Biochemist: The target is GL14330, from Drosophila, or possibly one domain of it: MVYLVQSKDDFDQQVTDAGDKLIVIDFYANWCGPCKIISPKLEELAQQYADRAVVLKVNVDENEEITIRYNVTSLPTFVFIKTGTVVDFFVGCNSEKLAKTMEKYVGSECDCGQGTDDDEPDSQTPLEGANSDNNVCAINSDFIESEQPDAPDDVIDTMEQEGVMEN

The starting design is a 75-residue minibinder: PPFSREEAFSIVYRIKFEAAYIIRNSINDPEHERLTRYGRDIVEIGMRILEELEPSEEVRINYQHLRFLYRLLQQ

Co-folded model of the target and the binder:
Amino acid sequence: MVYLVQSKDDFDQQVTDAGDKLIVIDFYANWCGPCKIISPKLEELAQQYADRAVVLKVNVDENEEITIRYNVTSLPTFVFIKTGTVVDFFVGCNSEKLAKTMEKYVGSECDCGQGTDDDEPDSQTPLEGANSDNNVCAINSDFIESEQPDAPDDVIDTMEQEGVMEN
Amino acid sequence: PPFSREEAFSIVYRIKFEAAYIIRNSINDPEHERLTRYGRDIVEIGMRILEELEPSEEVRINYQHLRFLYRLLQQ
């Protein structure tokens, strides 16, 4: 089941109540088409992992403090938390990546995979089919996949209208 | 309007980038108020640019994204 967060206090309570389960946060908005497209897959995954994961949805228009806390500036954003620590995140509507990331972090009962000699180097194919990108929500909404902001400096030169900004 | 559609979207993309940078990096900055005011000003310019374009789904989504960033810059 996917839980709609009502407030910051509600969010904090849900995080506390999750205990050792994986927390998956879907940051969304009602105006975000890709957010709606991935929602059925998120529901499916939430049911599949109901015993090991807690899935929360946060409406960014109603929960600005939570949104700022996790540095969310593009939608959808999925944040993965285990035992109070963010273990992963990504931006964008990618159903396959969502499923793989959840599977990775709901893990086995023993979460001590680091350093095992069996560090599976991926005898499964690396990332293949990814370049076809057919599973990305195809609305061609120009969501930015680069999560690392570069500092473009020509914006200011271009924006010198209205005079309001120049002081 | 001095911008082609492609130029407009390029400018808006850069505005989103800079606004997002301000949001992520100004929270504990002693200049927070000045930075977020600047961020709101450039986002407003981006919204005006989009208002000059022919309506489309892409324009609408970009506009709503700018509004979202504007609200974060009010925090």
């Amino acid at each position: 089941m996917v839980y709609l967060v009502q407030s910051k206090d509600d969010f904090d309570q849900q995080v506390t109540d999750a205990g050792d389960k994986l927390i998956v946060i879907d940051f969304y908005a009602n105006w975000c088409g890709p957010c709606k497209i991935i929602s059925p897959k998120l529901e499916e995954l939430a049911q599949q992992y109901a015993d090991r994961a807690v899935v929360l949805k946060v409406n960014v228009d109603e929960n600005e403090e939570i949104t700022i806390r996790y540095n969310v500036t593009s939608l959808p954003t999925f944040v993965f938390i285990k035992t109070g620590t963010v273990v992963d995140f990504f931006v964008g509507c990618n159903s396959e990546k969502l499923a793989k990331t959840m599977e990775k972090y709901v893990g086995s009962e023993c979460d001590c995979g680091q350093g095992t000699d069996d560090d599976e180097p991926d005898s499964q194919t690396p990332l293949e089919g990814a370049n076809s990108d057919n599973n990305v929500c195809a609305i061609n909404s120009d969501f930015i996949e680069s999560e690392q902001p570069d500092a473009p400096d020509d914006v200011i030169d271009t924006m010198e209208q209205e005079g309001v900004m120049e002081n | 309007p001095p911008f082609s559609r492609e130029e407009a979207f390029s400018i808006v993309y850069r505005i989103k980038f800079e606004a997002a940078y301000i949001i992520r990096n100004s929270i504990n900055d002693p200049e927070h108020e000045r930075l977020t005011r600047y961020g709101r000003d450039i986002v407003e310019i981006g919204m005006r640019i989009l208002e000059e374009l022919e309506p489309s789904e892409e324009v609408r989504i970009n506009y709503q994204h700018l509004r979202f960033l504007y609200r974060l810059l009010q925090q």

What does the site look like?

Structural biologist: Target loops present W31, C32, V60 and the stretch from N71 to L75, beside a helix carrying T67 and I68. The acidic D61 and E64 lie along this patch, and a further region, from D142 to E166, mixes acidic and nonpolar side chains. Every structure and every effect on binding we discuss is computed by a model, and none is measured.

Biochemist: I'll call the best design so far the template, and each substitution is made on that binder. What happens with R71K?

Structural biologist: R71, on binder helix 3, forms salt bridges with target D61 and E64, and also rests against D61 and hydrogen bonds to its backbone. The variant scores below the template, and the model cannot place it with confidence. Lysine keeps the charge, so arginine's longer reach and broad hydrogen-bonding head probably matter. R71 stays.

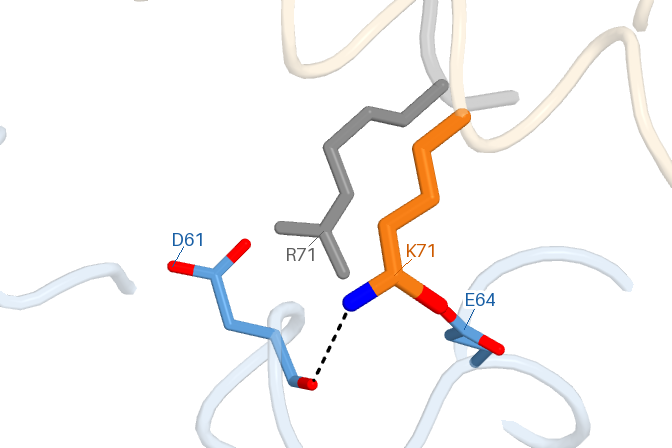
R71K beside target D61 and E64, with the old side chain in gray, the new one in orange and target residues in blue. In every panel, a dashed line is a polar contact in that particular model; the text follows the consensus of the predictions, so the two can differ.

Biochemist: And F68Y, on the same helix?

Structural biologist: The binder's F68 sits among target W31, V60, T67 and T73. Adding a hydroxyl is expected to hurt, and no reliable pose emerges. These surroundings are largely nonpolar, so the hydroxyl may crowd them or lose its water without finding a partner. Phenylalanine is kept.

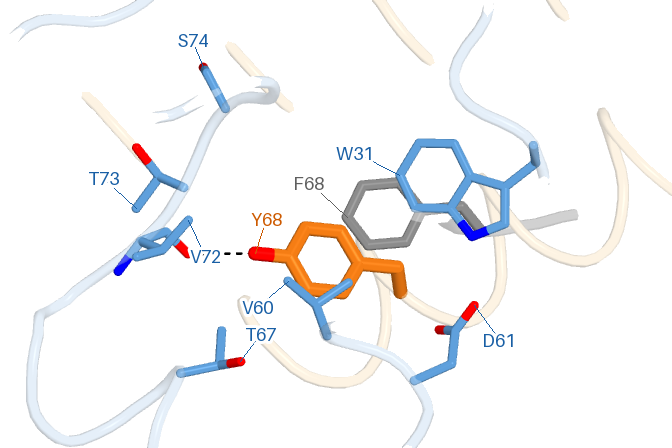
F68Y with target residues including W31, V60, T67 and T73.

Biochemist: What about L72F?

Structural biologist: L72, a turn further along helix 3, leans on target I68. With phenylalanine there, the design is a poorer predicted binder. Its placement is uncertain, so I can only suggest that the rigid ring is too bulky for a space that suits leucine. The substitution is dropped.

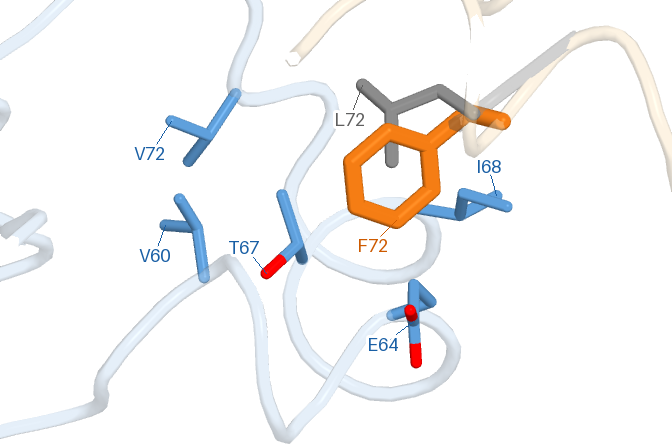
L72F laid onto the earlier design's pose, near target V60, E64, T67, I68 and V72.

Biochemist: Over on helix 1, how does A20L fare?

Structural biologist: The methyl of binder A20 touches target T73. This variant is less likely to bind, by the model, which finds no convincing arrangement for it. Helix 1 probably passes too close to T73 to make room for leucine. The starting design remains the template.

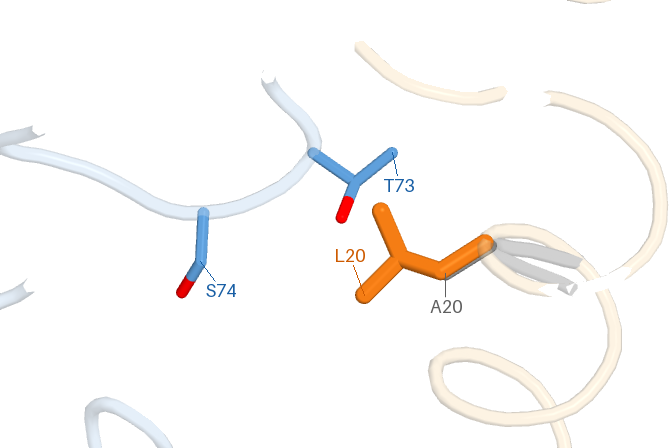
A20L laid onto the earlier design's pose, beside target T73 and S74.

Biochemist: What does I61Y do?

Structural biologist: The binder's I61, on helix 3, has no consistent contact with the target. The variant scores far above the template and takes its place. Tyrosine lies against target W31, C32 and I144, while the pose shifts and binder Y38 leaves target M165. The likely gain is that a long aromatic side chain covers nonpolar surface that isoleucine could not reach, extending the packing around W31.

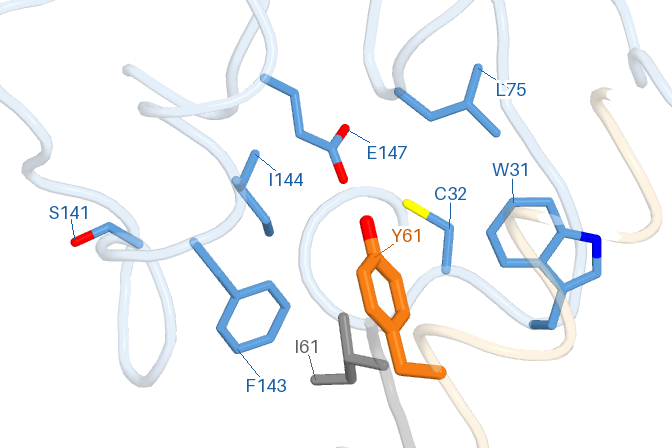
I61Y with target residues including W31, C32, L75 and I144.

Biochemist: With Y61 in place, what about F68L?

Structural biologist: The F68 ring still touches target W31, V60, T67 and T73. Leucine makes a poorer predicted binder, and of those partners it keeps only V60. Being hydrophobic seems insufficient here, where a broad, flat ring can span the patch. F68 stays.

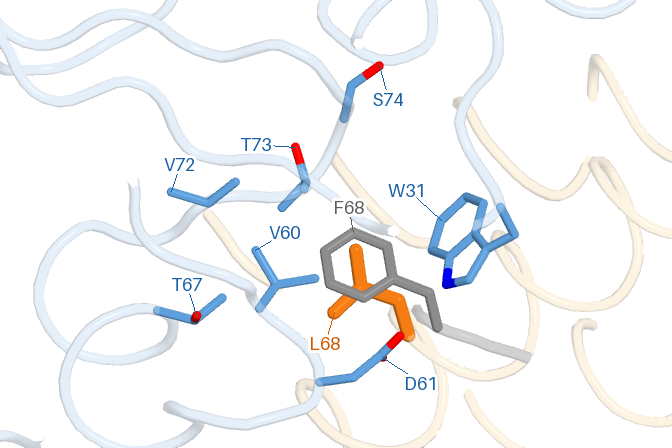
F68L among target residues including W31, V60, T67 and T73.

Biochemist: R14D reverses a charge. How does that come out?

Structural biologist: R14, on binder helix 1, lies against target V155. The variant scores about level with the template and is not adopted. The binder shifts, and aspartate finds no regular partner. That suggests neither the V155 contact nor the positive charge contributes much.

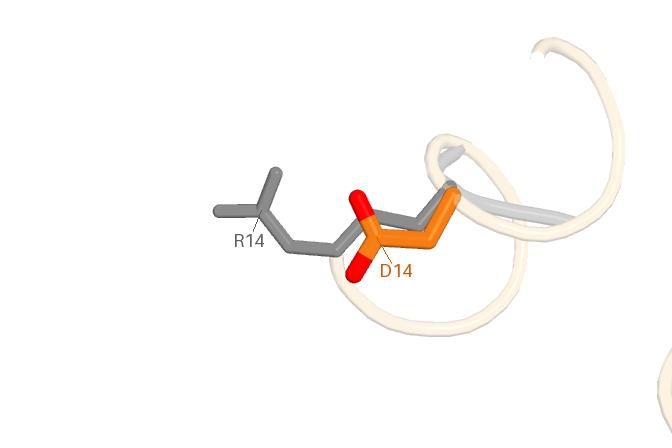
R14D with the old binder laid onto the new pose and no target residue near enough to draw.

Biochemist: Back on helix 3, what about L69A?

Structural biologist: Binder L69 rests on target T73. Trimming it to alanine is expected to hurt a great deal, and the model no longer settles on a pose. Leucine probably closes the packing around T73, and it may also brace the binder's own helices. It is retained.

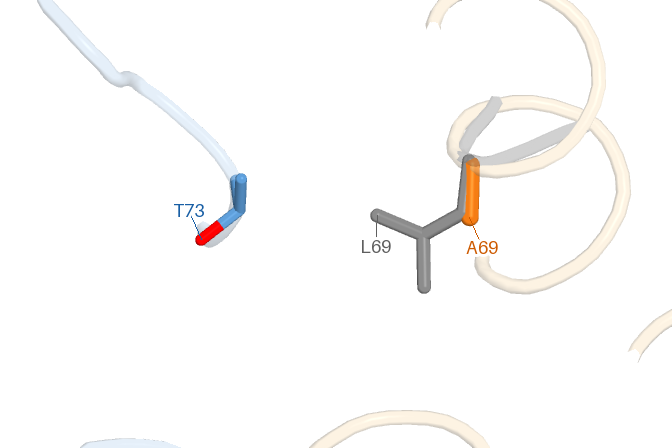
L69A laid onto the earlier design's pose, next to target T73.

Biochemist: And I27R?

Structural biologist: I27 is in the binder loop after helix 1 and makes no lasting target contact. Arginine gives a better predicted binder, so R27 joins Y61 in the template. In a shifted pose, it hydrogen bonds to target N71 and to the backbone of target I68. A long side chain with a polar tip can apparently reach groups at the rim of the site that isoleucine cannot use.

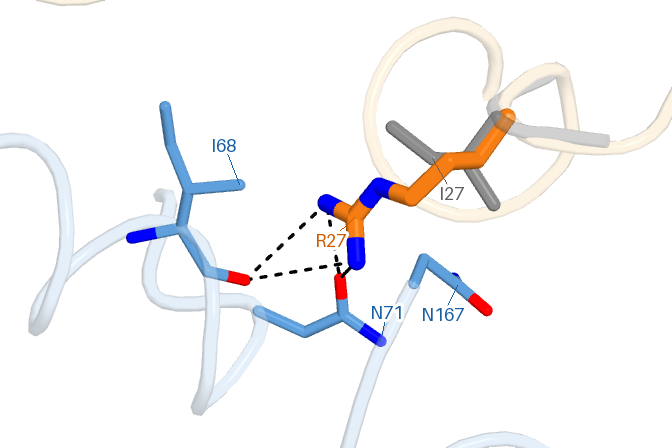
I27R near target I68, N71 and N167, with the old binder laid onto the new pose.

Biochemist: How does R71L compare with that template?

Structural biologist: Binder R71 is paired with the carboxylates of target D61 and E64. The variant scores far below the template and has no dependable pose. Leucine cannot form salt bridges, and since lysine also fell short, I infer that this acidic edge favors both the charge and the shape of arginine. R71 is kept.

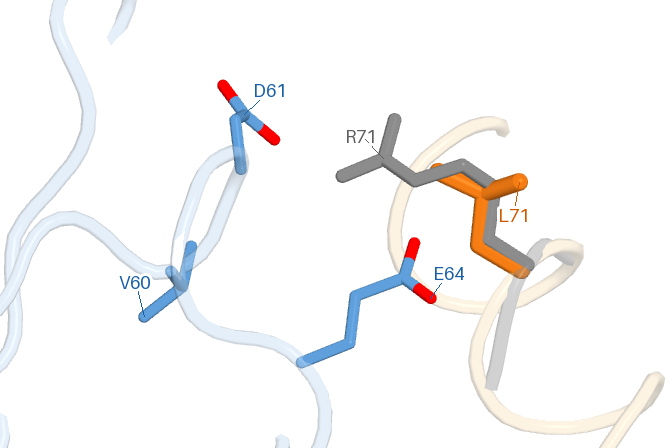
R71L laid onto the earlier design's pose, with target V60, D61 and E64.

Biochemist: What does F68L do now that R27 is present?

Structural biologist: F68 again starts out against target W31, V60, T67 and T73. By the model, this variant is much less likely to bind, and it is set aside. The pose moves, and leucine meets target W31, V60 and L75 but neither threonine. Binder R27 gains packing against target I68, and binder L72 against T67, yet these apparently cannot make up for the ring's fit.

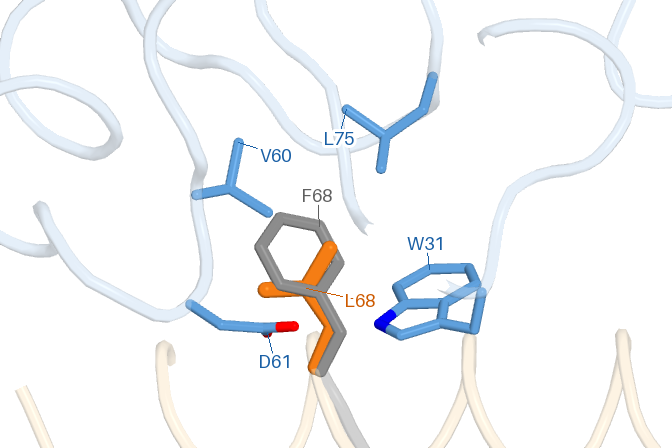
F68L near target W31, V60, D61 and L75, with the old binder laid onto the new pose.

Biochemist: What about L72Q?

Structural biologist: Binder L72 makes a nonpolar contact with target I68. Glutamine yields a far poorer predicted binder. It hydrogen bonds to the backbone of target V72, which binder F68 also touches in the altered pose, but its packing against I68 is gone. Taken with L72F, this suggests the position needs both leucine's hydrophobicity and its shape, so leucine stays.

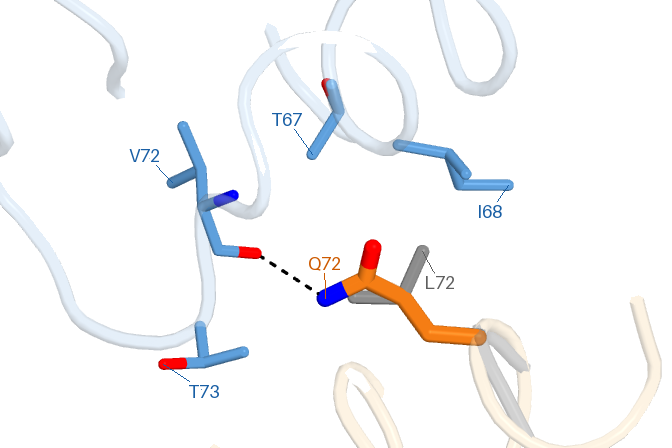
L72Q near target T67, I68, V72 and T73, with the old binder laid onto the new pose.

Biochemist: A20G removes a methyl group. What follows?

Structural biologist: That methyl sits against target T73. Removing it is expected to help, and G20 is carried forward. Glycine only grazes T73, but the binder resettles, bringing its R14 onto target V155 and its F17 onto target P149. Less bulk may let helix 1 lie more snugly along the target, which would also fit the result with leucine here.

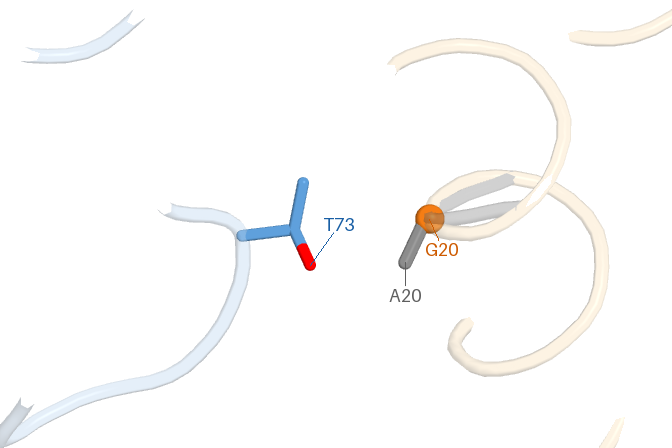
A20G beside target T73, with the old binder laid onto the new pose.

Biochemist: And R14M on this template?

Structural biologist: Binder R14 now touches target D154 and V155. Predicted binding is essentially unchanged, so the template stands. Methionine has no persistent contact, and as the pose shifts, binder F17 leaves target P149 and binder Q75 loses a hydrogen bond to target E64. As with aspartate, the contacts at position 14 seem dispensable.

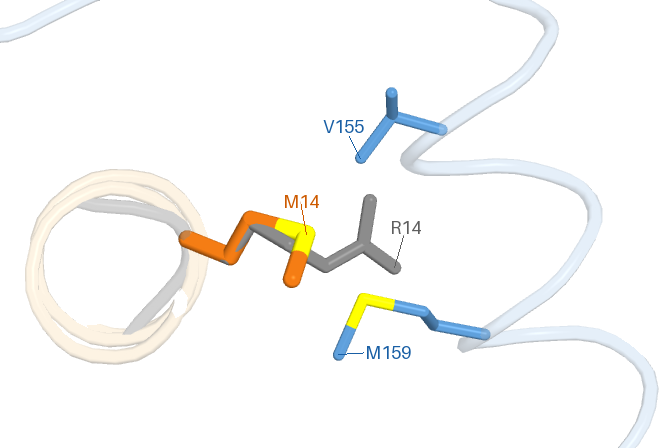
R14M near target V155 and M159, with the old binder laid onto the new pose.

Biochemist: How about K16H, close by?

Structural biologist: K16, on binder helix 1, forms a salt bridge with target D142. The variant scores below the template. Histidine holds no target residue steadily, although binder Y38 picks up target M165 in the changed pose. Being shorter and mostly uncharged, histidine probably cannot replace the ion pair. K16 remains.

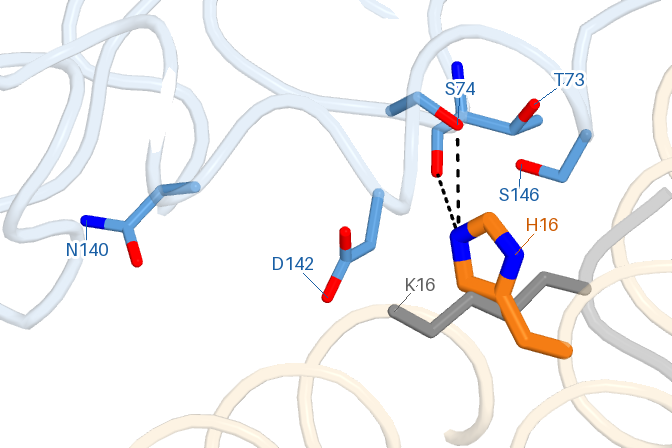
K16H with target T73, S74, N140, D142 and S146.

Biochemist: What happens with S10I?

Structural biologist: S10, earlier on helix 1, has no regular partner on the target. The substitution is expected neither to help nor to hurt, and it is not kept. Isoleucine finds no partner either. The pose shifts, parting binder R14 from target V155 and binder F17 from P149, so those contacts alone are unlikely to explain the gain from G20.

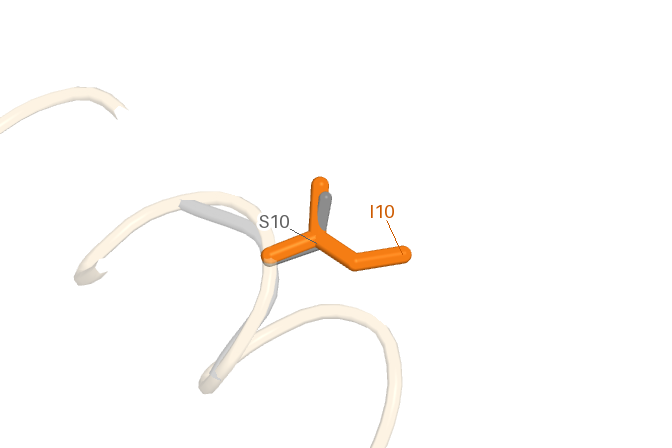
S10I with the old binder laid onto the new pose and no target residue within drawing range.

Biochemist: On helix 2, what does D41N do?

Structural biologist: Binder D41 makes no sustained contact with the target. The variant is about as likely to bind as the template, by the model, and asparagine is similarly unengaged. Removing a negative charge seems to matter little at this position, even with an acidic target. D41 stays.

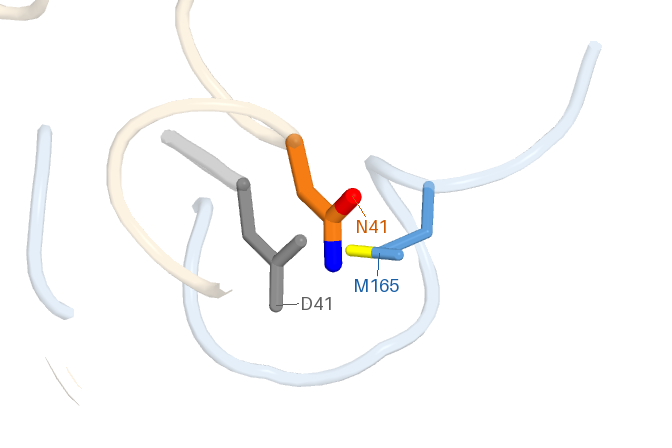
D41N with target M165.

Biochemist: And Y38R?

Structural biologist: Y38, also on binder helix 2, just brushes target I156, M159 and E166. The variant scores about the same as the template and is not adopted. Arginine only skims I156, while a shift brings binder I45 against target M159. Such glancing contacts probably count for little with either side chain.

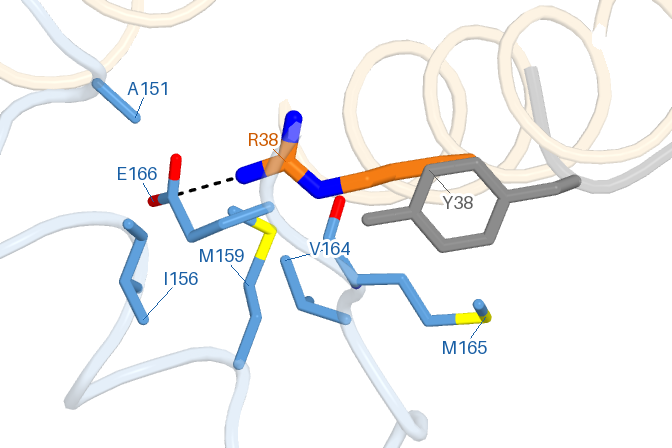
Y38R with target residues including I156, M159, M165 and E166.

Biochemist: Which design is best overall?

Structural biologist: The one carrying I61Y, I27R and A20G. It is a far better predicted binder than the start, with a confidently modelled interface: PPFSREEAFSIVYRIKFEAGYIIRNSRNDPEHERLTRYGRDIVEIGMRILEELEPSEEVRYNYQHLRFLYRLLQQ

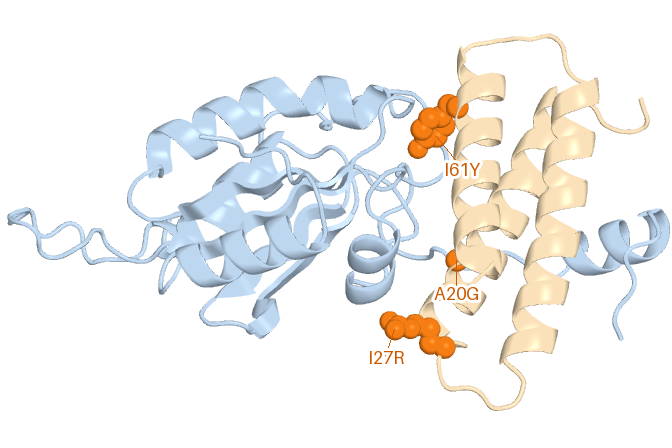
The whole final complex, with the target in pale blue, the binder in pale orange and the side chains that differ from the start as orange spheres.

Biochemist: So what does this target want from a binder?

Structural biologist: The predictions favor a closely fitted, largely nonpolar face on binder helix 3. That means tyrosine at 61 against target W31 and C32, phenylalanine at 68 among W31, V60, T67 and T73, and leucines at 69 and 72 against T73 and I68 respectively. Binder H65 and R24 also hydrogen bond to target T73, though no variant tests them.

Around that core, the model prefers long, basic side chains: arginine at 71 facing target D61 and E64, lysine at 16 for D142, and arginine at 27. In the final model R27 rests against target I68, so its earlier hydrogen bonds may not be the whole explanation. Position 20, close to T73, does best as glycine, while 10, 14, 38 and 41 tolerate the substitutions tried without gaining from them.

The predictions argue against extra bulk at 20 or 72, a polar residue at 72, a shortened side chain at 69, and either adding a hydroxyl to the ring at 68 or removing that ring. They also disfavor disturbing the salt bridges at 16 and 71, even by a change as mild as arginine to lysine.